# Nanobody edits at the surface of an NTF2 fold immunity protein

## The starting interface

The target was an NTF2 fold immunity protein domain-containing protein from Oscillibacter, possibly a single domain of it, and the binder was a 114-residue nanobody. All structures and outcomes here were computed, and none has been tested in the laboratory.

Target sequence: MKDGELVEFVLAFAEEVNALQRRYAPLLASERVRGRSAAFLEAYRAEAGLIYARYLTKRERTYYAPISDPPTYAAMDEMTLSTVERVKNRAVVEILTSEGRLDYRFKLVCEGGAWRINSYQQRLHTEFYIRRWVYGDF

Starting nanobody: QVQLVESGGGLVQAGGSLRLSCAASGSISNAKALGWYRQAPGKQRELVAAIFDGDIIEYADSVKGRFTLSRDNAKNTVYLQMNSLKPEDTAVYYCNVFLHNLYWGQGTQVTVSS

Structure prediction before any mutation:
Amino acid sequence: MKDGELVEFVLAFAEEVNALQRRYAPLLASERVRGRSAAFLEAYRAEAGLIYARYLTKRERTYYAPISDPPTYAAMDEMTLSTVERVKNRAVVEILTSEGRLDYRFKLVCEGGAWRINSYQQRLHTEFYIRRWVYGDF
Amino acid sequence: QVQLVESGGGLVQAGGSLRLSCAASGSISNAKALGWYRQAPGKQRELVAAIFDGDIIEYADSVKGRFTLSRDNAKNTVYLQMNSLKPEDTAVYYCNVFLHNLYWGQGTQVTVSS
């Protein structure tokens, strides 16, 4: 898989998560008022699990990204630069954005000839303070 | 899910003051960053003031000495006290809060007439 294909793989994952959250987020308040939030969240988690199965490594995960508005990876609409650092069966795809948005750093592993996302980190993009990377949820 | 609602904007004469509030629907005590950005028509969004890592406060050079950022964790609210306002401060002001995700308010208009 070429470096550009790794970037596209990460962007595709992010868009599937964002699209899922855009479908669920507007309905959350009404489902909560109707006392149906447990079943609603279970349905969300099942769909998120299908996305994770296509994109993430198989390691056991105990939680999924919560429903969010704006979506978890919405800042990718303001991507200004992407980079790939690749060593053997590991790669880091970094997505830079604009002031006041989040930057992302996705860590990928190639296992059995297939690249998969293992973890990611995020930070607030700002020119005013040096920010440390922090792990995101999944 | 956290929602942010800004208030306190409006029309004011140059030299005047406004206090912006940003009310969060959940706790902000563990926020990694929180603060205010602004965007004037046709311009890029810029930082006004932010608290990083709980207690490091940064201000844009254009507002230092005039604006004061504060928060009240018990009320889950972020404040921006704006004094000595200038026409170039005219913009939509947005609050944001970085918790597990980055949340934005819808913005409040500040208009400073000469």
């Amino acid at each position: 898989m070429k470096d550009g294909e790794l970037v596209e793989f990460v962007l595709a994952f992010a868009e599937e998560v964002n699209a899922l959250q855009r479908r669920y987020a507007p309905l959350l308040a009404s489902e909560r008022v109707r006392g149906r939030s447990a079943a609603f969240l279970e349905a969300y988690r099942a769909e998120a699990g299908l996305i994770y199965a296509r994109y993430l490594t198989k390691r056991e995960r105990t939680y999924y990204a919560p429903i969010s508005d704006p979506p978890t990876y919405a800042a990718m609409d303001e991507m200004t630069l992407s980079t790939v650092e690749r060593v053997k069966n590991r790669a880091v795809v970094e997505i830079l954005t604009s002031e006041g948005r989040l930057d992302y750093r996705f860590k990928l592993v190639c296992e059995g000839g297939a690249w998969r996302i293992n973890s990611y980190q995020q930070r607030l993009h700002t020119e005013f303070y040096i920010r440390r990377w922090v792990y995101g949820d999944f | 899910q956290v929602q942010l609602v800004e208030s306190g904007g409006g029309l004011v004469q140059a030299g005047g003051s406004l206090r912006l509030s940003c009310a969060a629907s959940g706790s902000i005590s563990n926020a990694k960053a929180l603060g205010w950005y602004r965007q004037a028509p046709g311009k890029q969004r810029e930082l006004v003031a932010a608290i990083f890592d709980g207690d490091i406060i940064e201000y844009a050079d254009s507002v230092k000495g005039r604006f004061t950022l504060s928060r009240d964790n018990a009320k889950n609210t972020v404040y921006l006290q704006m004094n000595s306002l200038k026409p170039e401060d005219t913009a939509v002001y947005y609050c944001n809060v970085f918790l597990h995700n980055l949340y934005w308010g819808q913005g409040t208009q500040v208009t400073v007439s000469s």

Numbering runs sequentially along each chain, without an antibody scheme. The binder's CDR3 lay across the target's strands, with F98 against target L102, Q122, R123 and V134. CDR2 covered target L124, T126 and Y129. The framework also took part: binder Y37 rested on target E99 and G100, and binder R45 formed a salt bridge with target E78. Every edit below is in the binder, and each mutant was compared with the baseline, the best design up to that point.

## CDR1 and CDR2

K32V+I56L altered a lysine lying against target V134 and an isoleucine lying against target Y129. The mutant was predicted to bind worse. It could not be placed reliably on the target, so neither edit could be singled out.

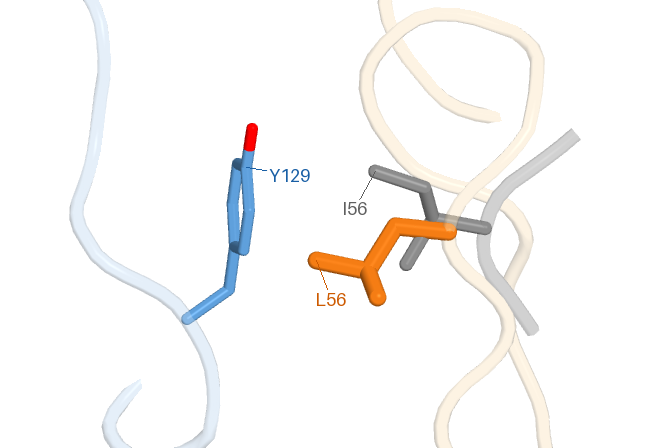
I56L near target Y129, with the old side chain in gray, the new one in orange and target residues in blue. Dashes in these pictures mark polar contacts in a single prediction; the text goes by what most predictions agree on, which may be fewer bonds.

F52L+H100G replaced a ring that covered target L124, T126 and Y129, and a histidine that touched target P66 and made a backbone hydrogen bond to target Q122. By the score, this mutant was inferior. Its position was uncertain. Both edits removed packing surface, and glycine may also have loosened CDR3.

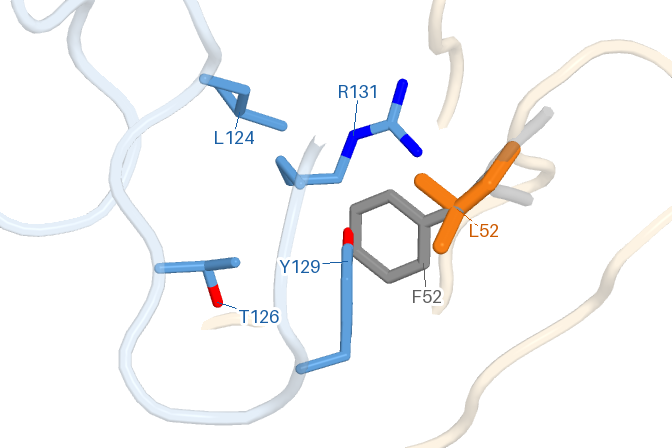
F52L with target L124, T126, Y129 and R131.

K32Y+A50L+F52I changed the same lysine and phenylalanine, along with an alanine that had no consistent contact. Predicted binding improved, and the mutant became the baseline. Y32 lay against target V134, L50 reached target L124, and I52 only grazed target F128, while binder D53 lost its hydrogen bond to target Y129 and binder I56 lost its packing there. Leucine may have taken over the covering of L124, and tyrosine may suit a nonpolar valine better than lysine does, but the edits were not separated.

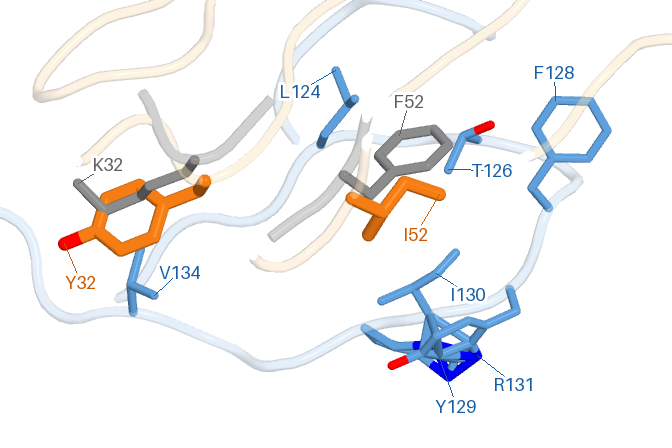
F52I and K32Y with target L124, T126, F128, Y129, I130, R131 and V134.

## CDR3 and positions in the other loops

D53G+F98E+Y103F combined an edit of F98, which packed on the target's strands and V134, with edits at two marginal contacts: D53 near target Y129, and Y103 near target S68, D69 and P70. The mutant was far inferior by the score. No dependable binding mode emerged. Placing a carboxylate against the target's nonpolar L102 and V134 was a plausible cause, though the other edits may have contributed.

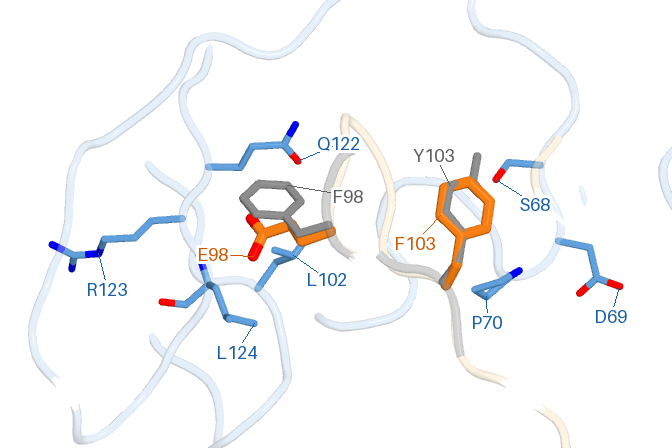
F98E and Y103F, laid onto the earlier design's pose, with target S68, D69, P70, L102, Q122, R123 and L124.

In Y59W+F98L, the same phenylalanine was changed together with a tyrosine that brushed target F128. Predicted binding was much worse, and the placement was again uncertain. Leucine kept position 98 nonpolar, suggesting that the ring's size and shape mattered too, although the bulkier W59 could have interfered.

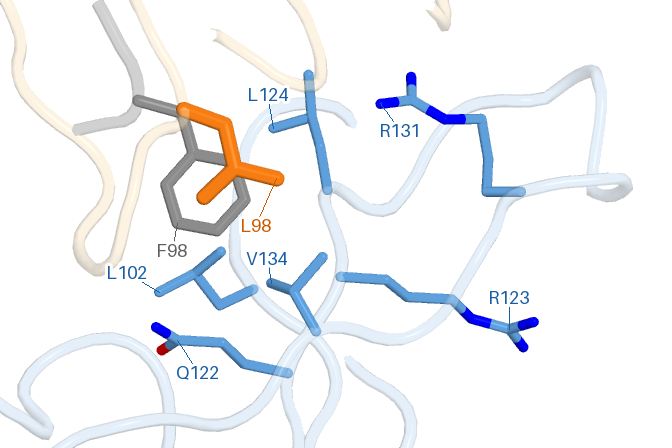
F98L with target L102, Q122, R123, L124, R131 and V134.

N30G removed a CDR1 side chain that made no lasting contact with the target. The score was essentially unchanged, and the edit was not kept. Glycine made no lasting contact either, consistent with a position outside the interface.

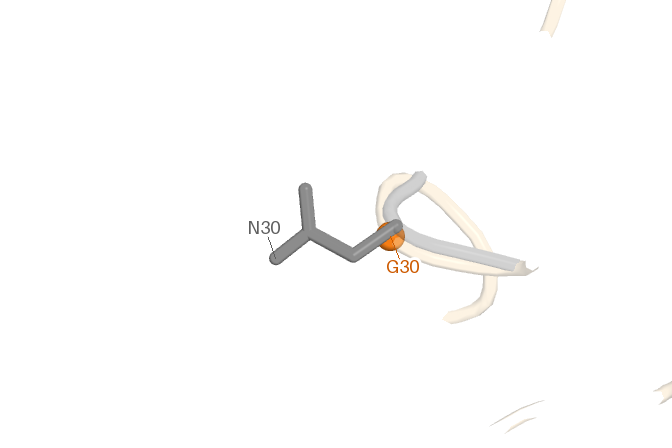
N30G, with no target residue close enough to be drawn.

E58K reversed the charge of a CDR2 residue resting on target F128. This mutant proved superior by the score and became the baseline. The lysine packed on target Y129 instead. Its long, positively charged side chain may suit an aromatic neighbor better than glutamate does, although the contacts alone did not establish why it helped.

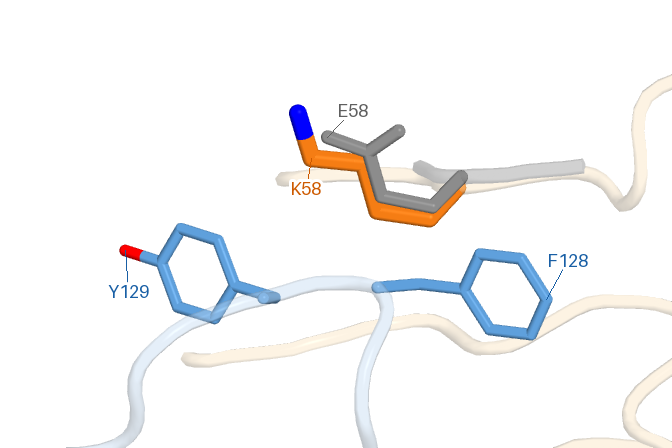
E58K with target F128 and Y129.

Y32K+F98Y restored the original lysine at 32 and added a hydroxyl to the ring at 98, two positions that both touched target V134. The mutant was predicted to bind far worse. K32 made a backbone hydrogen bond to target R131, while Y98 hydrogen-bonded to target Q122 and packed on target L102 and L124. Neither retained V134, and Y98 also left target R123, so the new hydrogen bonds apparently did not repay the lost packing.

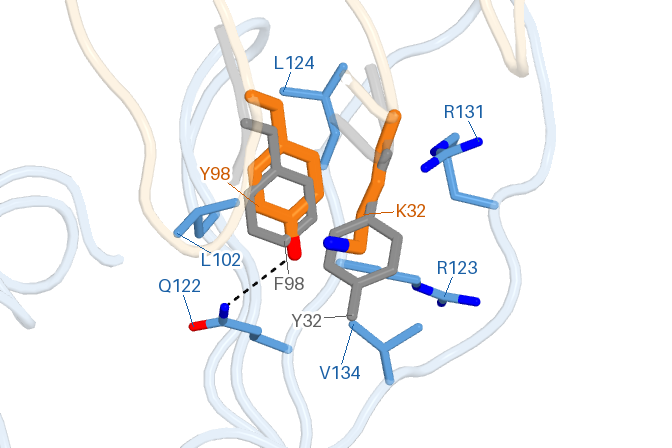
F98Y and Y32K with target L102, Q122, R123, L124, R131 and V134.

## CDR3 along the target's strands

N96E+Y103F edited two residues with only glancing contacts, N96 near target G100 and L124, and Y103 near target S68 and D69. The pair was predicted to bind better and was carried forward. E96 formed a salt bridge with target R101, F103 stayed peripheral, and binder W104 moved from target G100 to P70. The charge pair was the likelier source of the gain, particularly as R101 also lay near the binder's positive R45, but neither edit was tested alone.

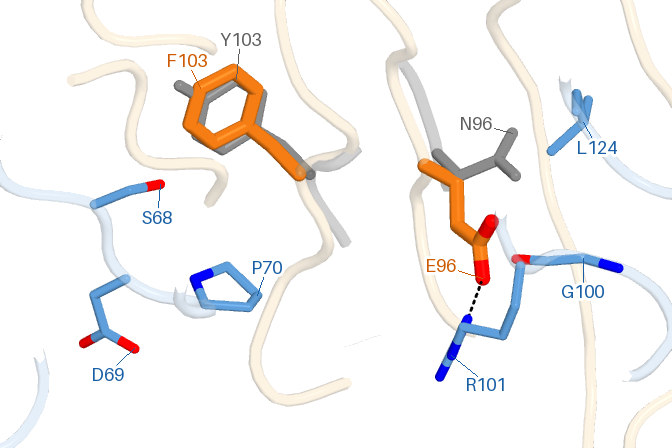
N96E and Y103F with target S68, D69, P70, G100, R101 and L124.

Y32F+E96H+F98Y changed the partner of target R101 and both rings that touched target V134. The score placed it far below the baseline. F32 kept V134, but H96 traded the salt bridge for packing on target L124 and a hydrogen bond to the backbone of target G100, and binder W104 returned from P70 to G100. Y98 again hydrogen-bonded to target Q122 and lost R123 and V134. Either the missing charge pair or the altered ring contacts could have been responsible.

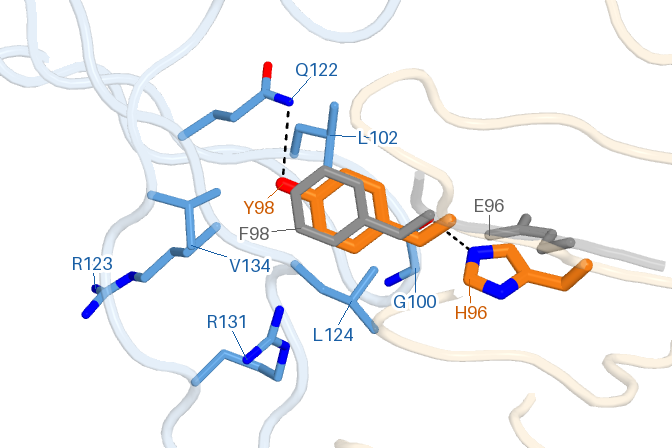
F98Y and E96H with target G100, L102, Q122, R123, L124, R131 and V134.

L102R replaced the binder leucine that packed against the target's R101 and L102. This single edit made predicted binding much worse and left no well-defined complex. Arginine probably fitted poorly, bringing a longer side chain and a positive charge beside the target's own arginine and leucine.

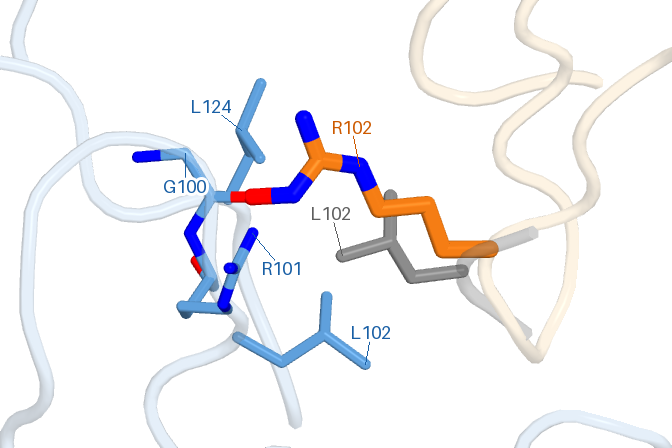
Binder L102R with target G100, R101, L102 and L124.

F98Y+F103M altered the ring on the target's strands and another that skimmed target S68, D69 and P70. The result was far inferior by the score, with no reliable placement. Tyrosine at 98 was common to this mutant and two earlier large losses, suggesting that the site disfavored the hydroxyl, although it was never tested alone.

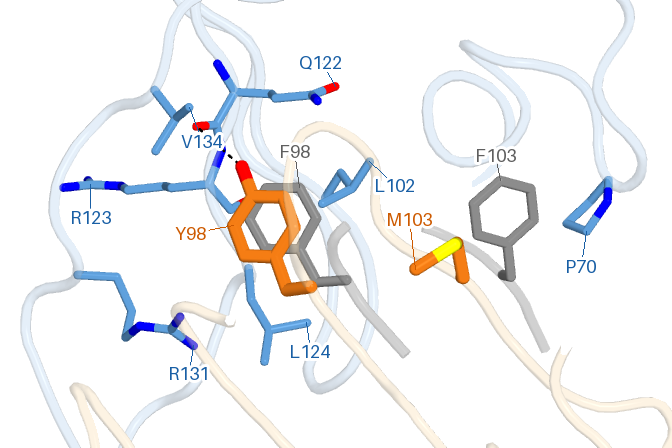
F98Y and F103M with target P70, L102, Q122, R123, L124, R131 and V134.

## CDR2 and CDR3 contacts with target arginines

D53T neutralized an aspartate that, in this baseline, formed a salt bridge with target R131. Predicted binding stayed about the same, and D53 was retained. Threonine made no consistent contact, so the bridge seemed to contribute little, perhaps because water competes well for charges on a loop.

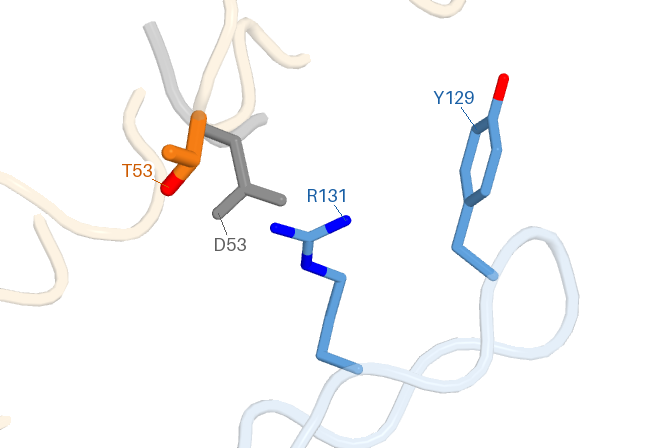
D53T with target Y129 and R131.

I52T+D53N+E96G replaced an isoleucine now lying against target Y129 and R131, and the acids paired with target R131 and R101. The mutant was inferior by the score. None of the new residues held a contact, and the framework contacts shifted: binder Y37 lost target E99, R45 lost its hydrogen bond to target S98, L47 gained target E99 and G100, and A60 gained target F128. Since D53T had made little difference, the losses at 52 and 96 were the more probable causes.

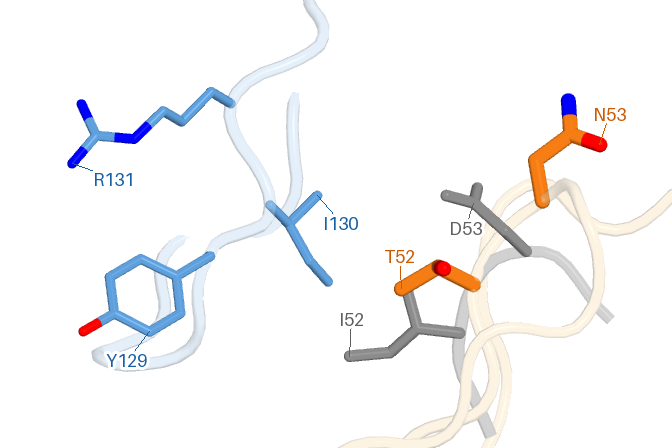
I52T and D53N with target Y129, I130 and R131.

I52L+L102P changed that same isoleucine and the binder leucine against target R101 and L102. Binding was predicted to be much worse, and the nanobody had no dependable position. Proline could have removed packing and distorted the CDR3 backbone, although an effect of L52 could not be excluded.

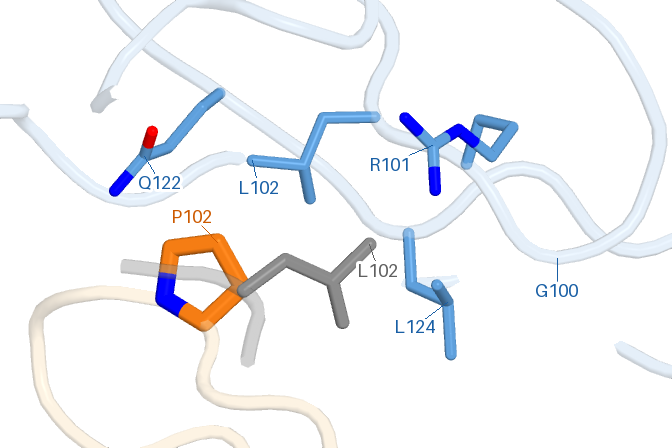
Binder L102P with target G100, R101, L102, Q122 and L124.

L102F put an aromatic ring in place of the binder leucine at the target's R101 and L102. On its own, it left the mutant far inferior by the score and without a reliable placement. Nonpolar character was therefore not enough. Taken with the arginine and proline mutants, the result suggested a site fitted to leucine's size and shape.

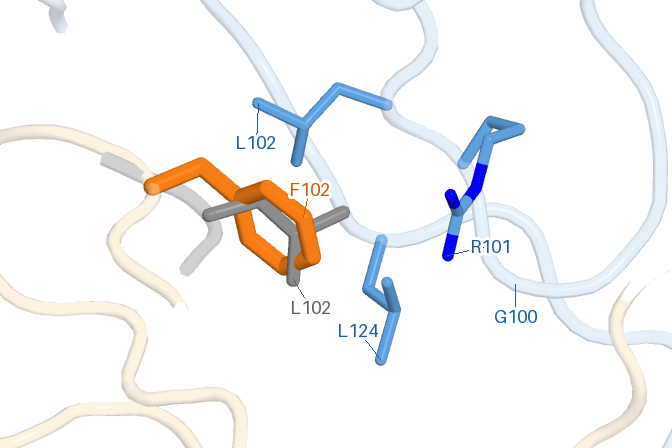
Binder L102F with target G100, R101, L102 and L124.

## The resulting design

The best design carried K32Y+A50L+F52I+E58K+N96E+Y103F. It was predicted to bind far better than the starting nanobody, with a confidently modelled interface. The contacts that L50 and K58 made when introduced were not evident in this complex, leaving their eventual roles unclear.

Final nanobody: QVQLVESGGGLVQAGGSLRLSCAASGSISNAYALGWYRQAPGKQRELVALIIDGDIIKYADSVKGRFTLSRDNAKNTVYLQMNSLKPEDTAVYYCEVFLHNLFWGQGTQVTVSS

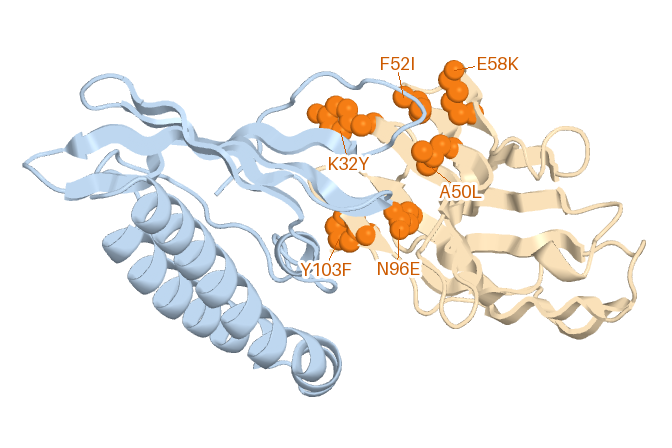
The whole final complex, with the target in pale blue, the binder in pale orange and the side chains that differ from the start as orange spheres.

## What the target wants from a binder

The predictions favored a closely fitted nonpolar core in CDR3: phenylalanine at binder 98, against target L102, Q122, R123 and V134, and leucine at binder 102, against target R101 and L102. Around it, they favored tyrosine at 32 on target V134, glutamate at 96 opposite target R101, and leucine at 50 with isoleucine at 52, though these were gained only in combinations. Lysine at 58 helped on its own. Binder Q1, Y37, R45, L47, N101 and W104 supplied further contacts but were never varied, while positions 30 and 53 each tolerated a lone edit.

The predictions argued most strongly against disturbing the core. Every mutant with glutamate, leucine or tyrosine at 98, or with arginine, proline or phenylalanine at 102, was far inferior by the score. They also disfavored mutants that gave up the acid at 96, and those that gained hydrogen bonds while losing the packing of F98.